User: The target is an ABM domain-containing protein.

Target sequence: MISFTVRMRFATEDRAEIRSILQNLGAASRQEPGCGNYVAHTVESDPDTVVIYEQYRDAEALEAHRSSPHFEQWATNGLYRKMRERSLETLQEIV

Starting minibinder: NLSLEQKLKIASPVYPIYQFAKRNVKNSDEEDRKELMEILIGQLRKRYKKAAKKFEELFEKEDYEGIIEFAKEVAKEIGFEYYLQ

The two are predicted to dock like this:
Amino acid sequence: MISFTVRMRFATEDRAEIRSILQNLGAASRQEPGCGNYVAHTVESDPDTVVIYEQYRDAEALEAHRSSPHFEQWATNGLYRKMRERSLETLQEIV
Amino acid sequence: NLSLEQKLKIASPVYPIYQFAKRNVKNSDEEDRKELMEILIGQLRKRYKKAAKKFEELFEKEDYEGIIEFAKEVAKEIGFEYYLQ
């Protein structure tokens, strides 16, 4: 299992659009055979920040996600065009 | 006539590559920057092999100014057609 979070920050005026993008991206990603989890969150103390928890079976599953039409539509052409900050943290599963 | 930004958006994912090289996106560290650029260049490689090869060469040299200038070249009509085939 490959587990990580992606944290991104956006302009306040983009909140509604980012929410819609993540709803579409999340729905499509959870249909991938190799996707274990895909959950996008806002941060209560900073509503312009989102945190996405992602989990994939293996490296091939992650590559399939990143090469998918829905990743290009919603991540490459959506989130990545609007993000002001981005960081990724790889996780080690405890449970 | 399309603006530079409009031309870059047509050549997806060139616009995010351009914005990232301009430091319009704050990143936590060098490894995060490398991963993001590899994702974007990989996306580009599937449809725009010539442009992807050039961005990859520039990224491997850590030539971010070269990435910015090449992205502008891609946006020009002549360069756009050549590099996007």

Advisor: All structures and binding outcomes here are a model's predictions, computed rather than measured.

User: The binder's Pro16, in helix 1, rests against target Tyr80. What does Pro16Asp do?

Advisor: It is expected to hurt badly, and no reliable binding arrangement emerges. A charged carboxylate is probably a poor replacement for a nonpolar ring against tyrosine.

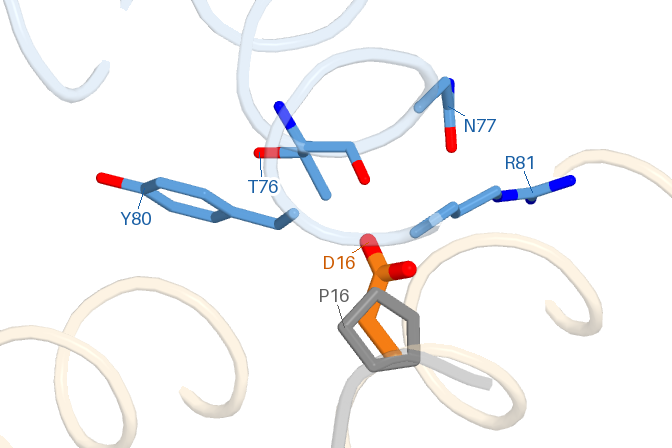
Pro16Asp is laid onto the parent's pose near target Tyr80, with the old side chain gray, the new one orange and target residues blue. Only one of the repeated predictions is pictured each time, with dashes for its possible hydrogen bonds; some don't hold up in repeat predictions, and the text doesn't count them.

User: In binder helix 2, Ile39 contacts target Arg66 and Phe71. What about Ile39Trp?

Advisor: This design is less likely to bind, by the model. Its placement is uncertain, but the indole may be too bulky for the space isoleucine fills.

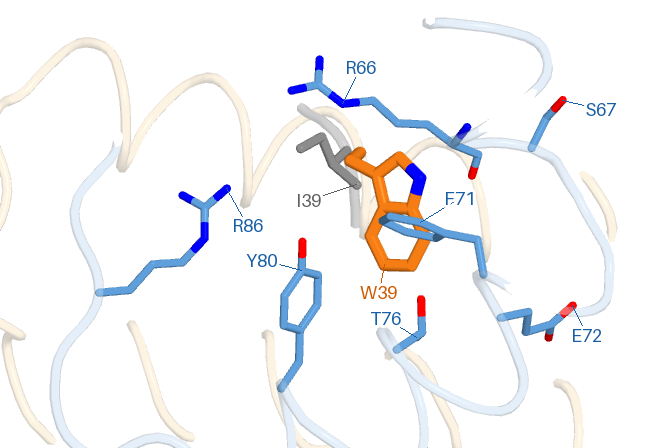
Ile39Trp is overlaid on the parent's pose beside target Arg66 and Phe71.

User: And Leu36Glu, where the leucine nestles among target Tyr80, Met83 and Arg86?

Advisor: That is expected to hurt. The model settles on no clear complex; burying a charge plausibly costs more than the nearby arginine can repay.

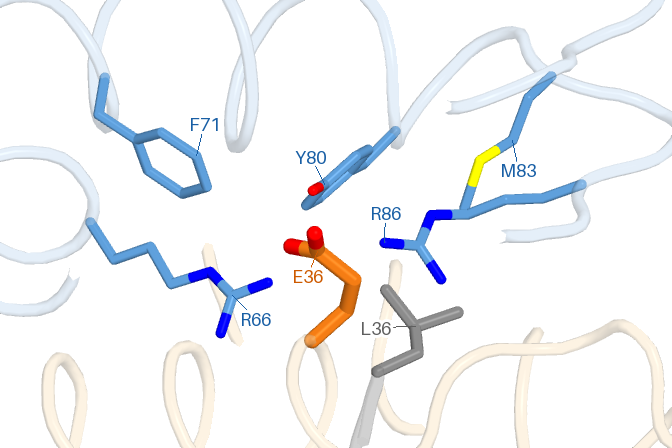
Leu36Glu is placed on the parent's pose among target Tyr80, Met83 and Arg86.

User: Binder Gln43 hydrogen-bonds to the backbone of target Arg66. How does Gln43Glu fare?

Advisor: By the model, binding becomes less likely, with no dependable pose. Glutamate keeps the shape but loses the amide's hydrogen-bond donor, and target Glu72 may repel its charge.

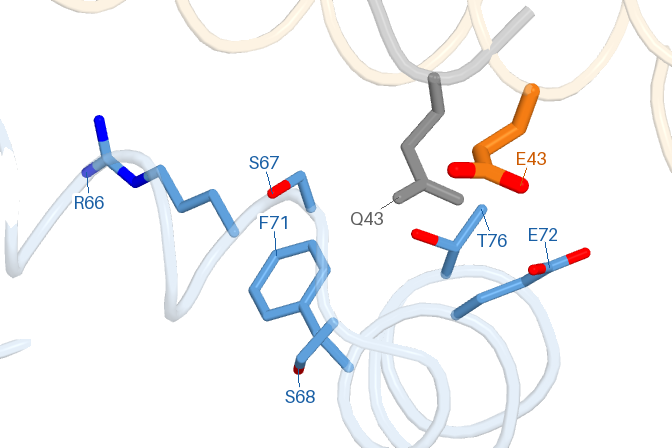
Gln43Glu is shown with target Arg66, Glu72 and Thr76.

User: Binder Asp32 forms a salt bridge with target Arg86 and touches target Ser87. What happens with Asp32Asn?

Advisor: Predicted binding is about unchanged, so the parent sequence stays. Asparagine hydrogen-bonds to both the side chain and backbone of target Arg86, suggesting that neutral bonds can replace the charge pairing.

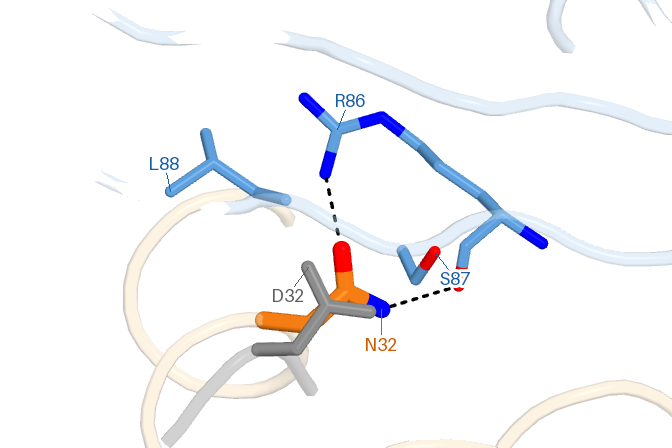
Asp32Asn appears beside target Arg86, Ser87 and Leu88.

User: What if Gln43Leu removes the amide that bonds to the target's Arg66 backbone?

Advisor: It is expected neither to help nor to hurt, and is not kept. Leucine leans on target Thr76, while binder Lys46 loses a hydrogen bond to target Ser67. The new packing may offset the lost polar contacts.

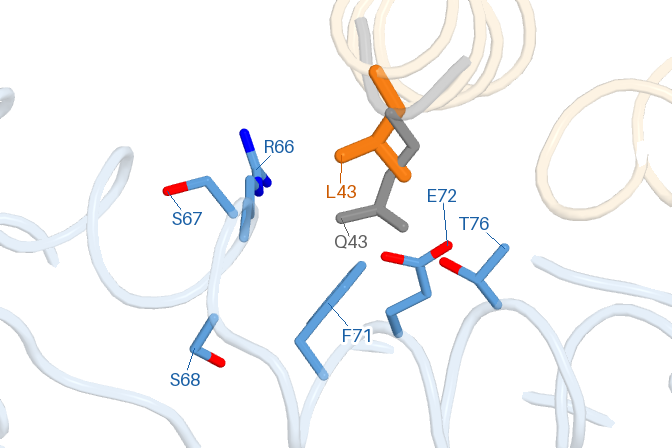
Gln43Leu is drawn near target Arg66, Ser67 and Thr76.

User: Binder Leu40 lies against target Tyr80. What follows from Leu40Lys?

Advisor: The design is far less likely to bind, by the model, which cannot place it reliably. As at binder positions 16 and 36, the surface around this tyrosine seems to favor nonpolar partners.

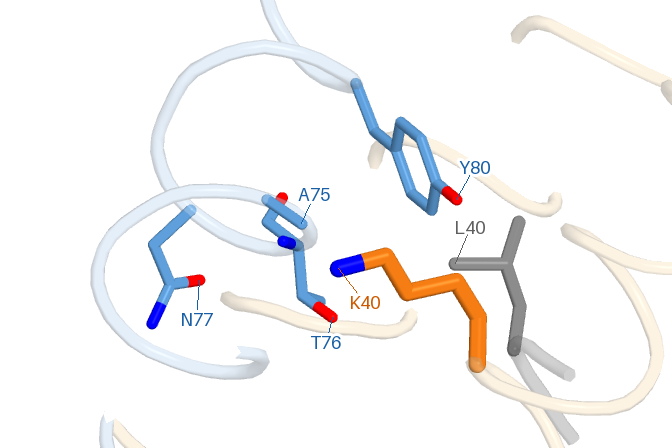
Leu40Lys is superimposed on the parent's pose near target Thr76 and Tyr80.

User: Gln19, in binder helix 1, has no consistent target contact. What about Gln19Arg?

Advisor: It is expected to help, and this design becomes the parent sequence. Arginine hydrogen-bonds to the backbone of target Tyr80, Arg81 and Met83 and lies along Arg81, though binder Lys46 loses a bond to target Ser67. Its long, positive side chain probably suits the carbonyls exposed where the target helix ends.

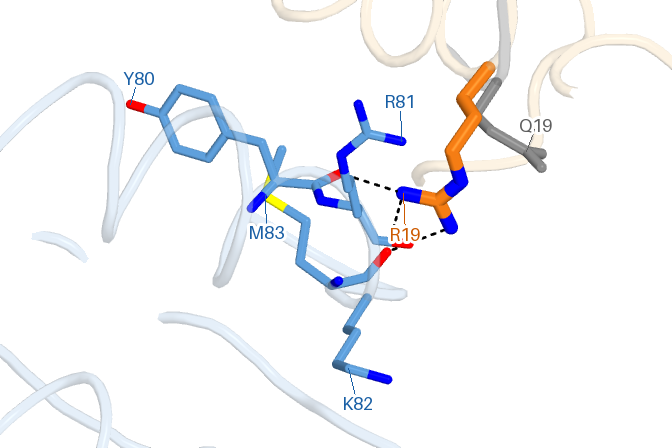
Gln19Arg is shown with target Tyr80, Arg81, Lys82 and Met83.

User: Ser28, in a binder loop, only grazes target Arg86 and Ser87. How does Ser28Val compare?

Advisor: The design is about as likely to bind, by the model, and is set aside. Valine just brushes target Arg86. Gains elsewhere, including a salt bridge from binder Lys9 to target Glu72, may balance contacts lost by binder Asp32 and Leu36.

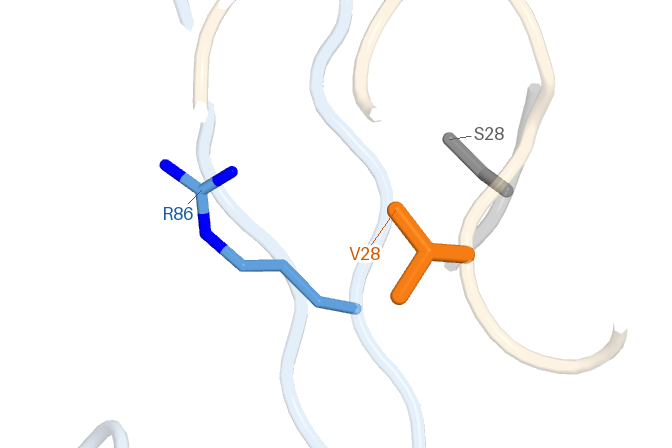
Ser28Val appears near target Arg86, with the old binder laid onto the new pose.

User: Binder Ser12 now hydrogen-bonds to target Glu72 and Asn77. What does Ser12Gln do?

Advisor: It is expected to hurt greatly. Glutamine touches target Asn77 but makes neither bond, probably because its longer side chain overshoots partners that a short hydroxyl meets neatly.

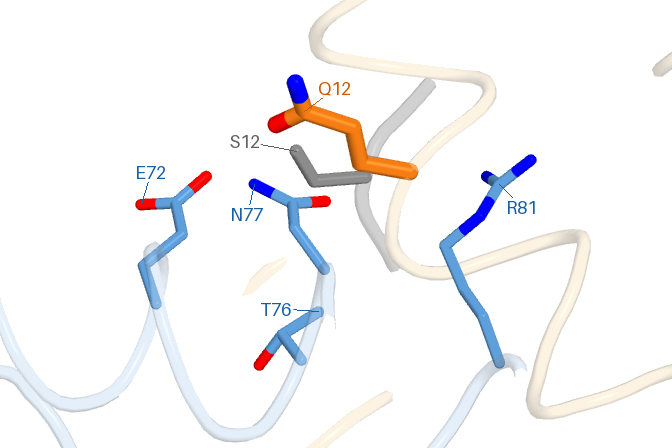
Ser12Gln is drawn with target Glu72 and Asn77.

User: And Val25Ala, at a binder loop residue that touches target Met83?

Advisor: By the model, this design is less likely to bind. Alanine keeps no steady contact, and despite gains elsewhere, losing the nonpolar packing is the likely cost.

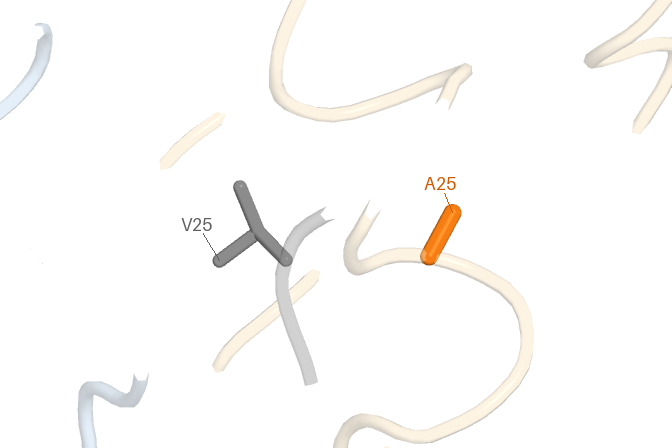
Val25Ala is shown with the old binder laid onto the new pose and no target residue close enough to draw.

User: What about Ser28Met, replacing the serine that skims target Arg86 and Ser87?

Advisor: Binding is more likely, by the model, so Met28 joins Arg19 in the parent sequence. Methionine itself hardly reaches target Arg86. Binder Lys9 gains a salt bridge to target Glu72, and binder Asn24 bonds to the target's Met83 backbone. Valine brings similar gains and the same losses, so the contacts do not clearly explain the difference.

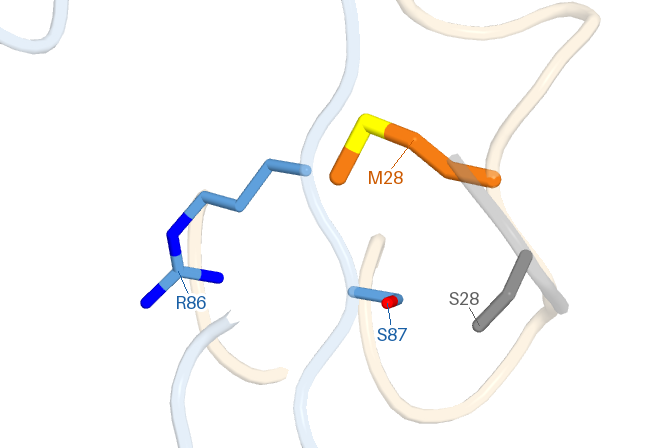
Ser28Met is pictured beside target Arg86 and Ser87.

User: In this parent sequence, Gln43 touches and hydrogen-bonds to target Thr76. How does Gln43Asp do?

Advisor: The substitution is expected to hurt severely, leaving no trustworthy pose. Like glutamate, aspartate may be repelled by target Glu72, and it has less reach for packing.

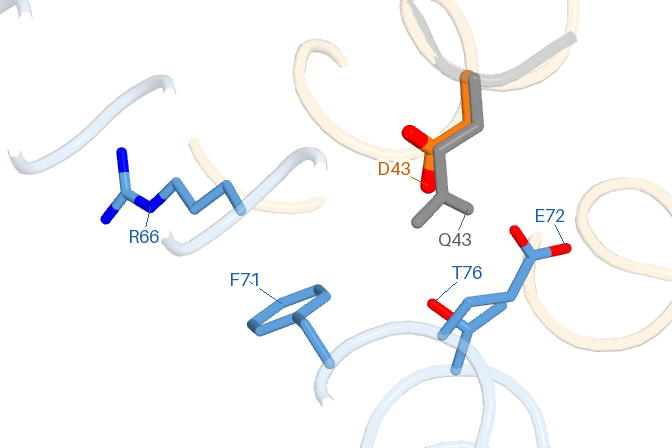
Gln43Asp is laid onto the parent's pose near target Glu72 and Thr76.

User: Binder Glu35 forms salt bridges with target Arg66 and Arg86 and contacts target Leu88. What about Glu35Phe?

Advisor: The model makes this design far less likely to bind and finds no convincing arrangement. A neutral ring cannot form those salt bridges, which probably anchor this part of helix 2.

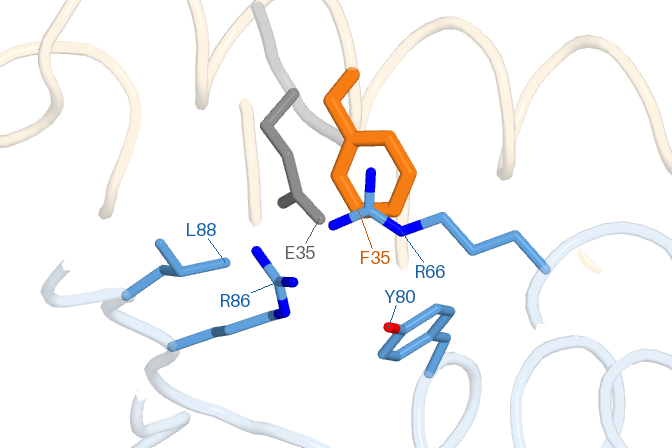
Glu35Phe appears among target Arg66, Arg86 and Leu88.

User: Binder Asp32 pairs with target Arg86 and bonds to the target's Ser87 backbone. What does Asp32Ser do?

Advisor: It is expected to help, and is carried into the parent sequence. Serine hydrogen-bonds to target Arg86 through both its backbone and hydroxyl, and fits against target Arg86 and Ser87. Binder Asn27 gains a backbone-to-backbone bond with that arginine, and binder Met28 now rests on it. The smaller residue may let the loop settle closer to the target strand.

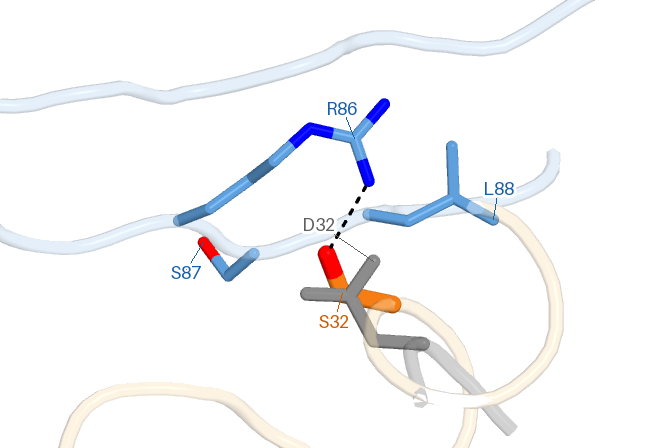
Asp32Ser is shown with target Arg86, Ser87 and Leu88.

User: With binder Met28 resting on target Arg86, what is the effect of Met28Ser?

Advisor: The design is much less likely to bind, by the model. Serine makes only glancing contact with target Arg86 and Ser87, and among other shifts, binder Asn24 loses its bond to target Met83. Methionine's packing may hold the loop in place.

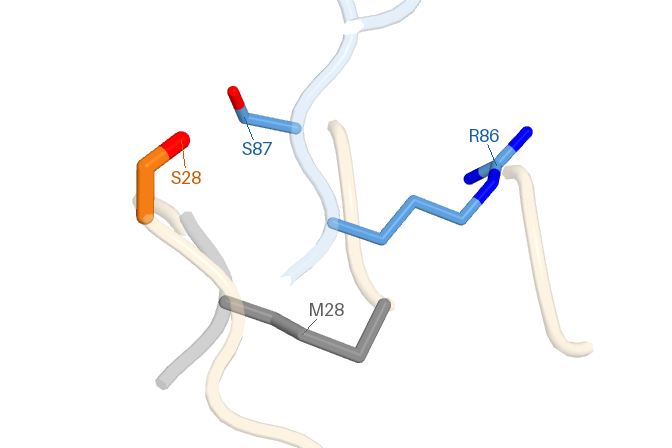
Met28Ser is drawn beside target Arg86 and Ser87.

User: And Gln43Tyr, replacing the glutamine bonded to target Thr76?

Advisor: That is expected to hurt a great deal. Tyrosine touches target Thr76 without the hydrogen bond, and helix 1 contacts shift: binder Ser12 loses its bond to target Glu72, and binder Tyr15 leaves target Arg81. Since leucine is tolerated in an earlier design, the ring's bulk may be displacing the binder.

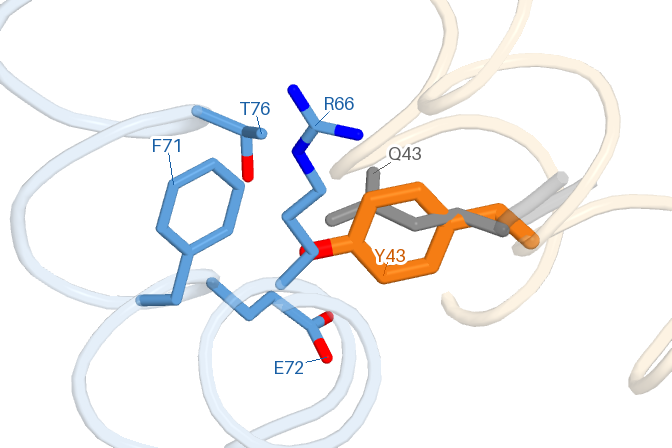
Gln43Tyr appears near target Phe71, Glu72 and Thr76.

User: What about Met28Gln, at the methionine lying against target Arg86?

Advisor: By the model, it makes binding less likely. Glutamine still contacts that arginine, but binder Asn27 loses its backbone bond there and binder Ser32 its packing. Similar length seems insufficient without methionine's nonpolar character.

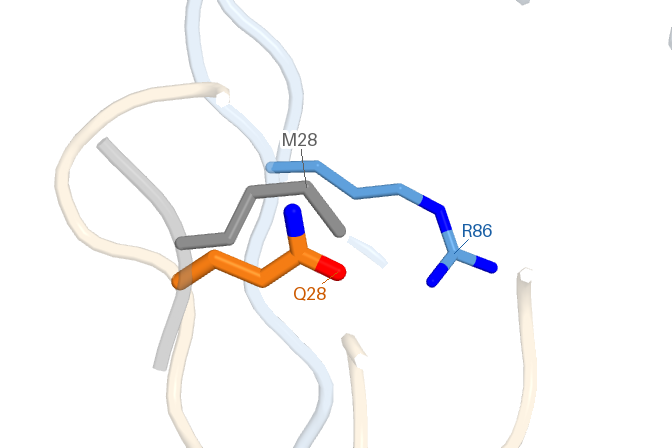
Met28Gln is shown next to target Arg86.

User: Which design ranks highest overall?

Advisor: The one carrying Gln19Arg, Ser28Met and Asp32Ser. It is far more likely to bind than the start, by the model, and its interface is confidently predicted.

Its sequence: NLSLEQKLKIASPVYPIYRFAKRNVKNMDEESRKELMEILIGQLRKRYKKAAKKFEELFEKEDYEGIIEFAKEVAKEIGFEYYLQ

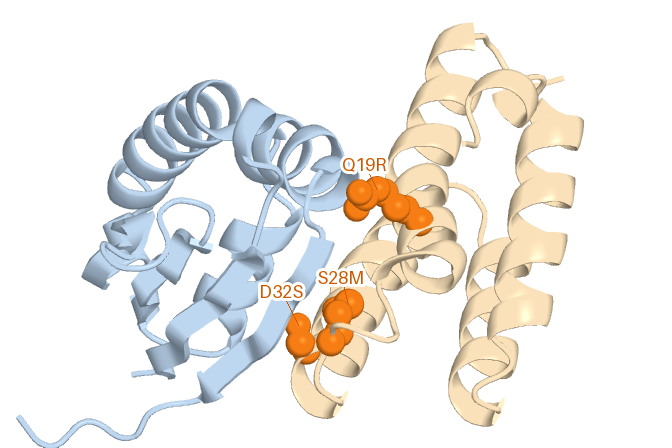
The whole final complex shows the target in pale blue and the binder in pale orange, with side chains that differ from the start as orange spheres.

User: What does this target want from a binder?

Advisor: The predictions favor a nonpolar center, with binder Pro16, Leu36 and Leu40 around target Tyr80, binder Ile39 against target Phe71, and valine over alanine at binder position 25. Around it, they favor well-matched polar groups: a short Ser12 for target Glu72 and Asn77, a long Arg19 for the backbone at the target helix's end, and an acidic Glu35 between target Arg66 and Arg86. Along the target's Arg86 strand, they prefer a small serine at binder position 32 and a long, nonpolar methionine at 28. Binder position 43 accepts a neutral, medium-sized glutamine or leucine.

They disfavor charges at binder positions 16, 36 and 40, acids at 43, aromatic rings at 35, 39 and 43, and a longer side chain at 12.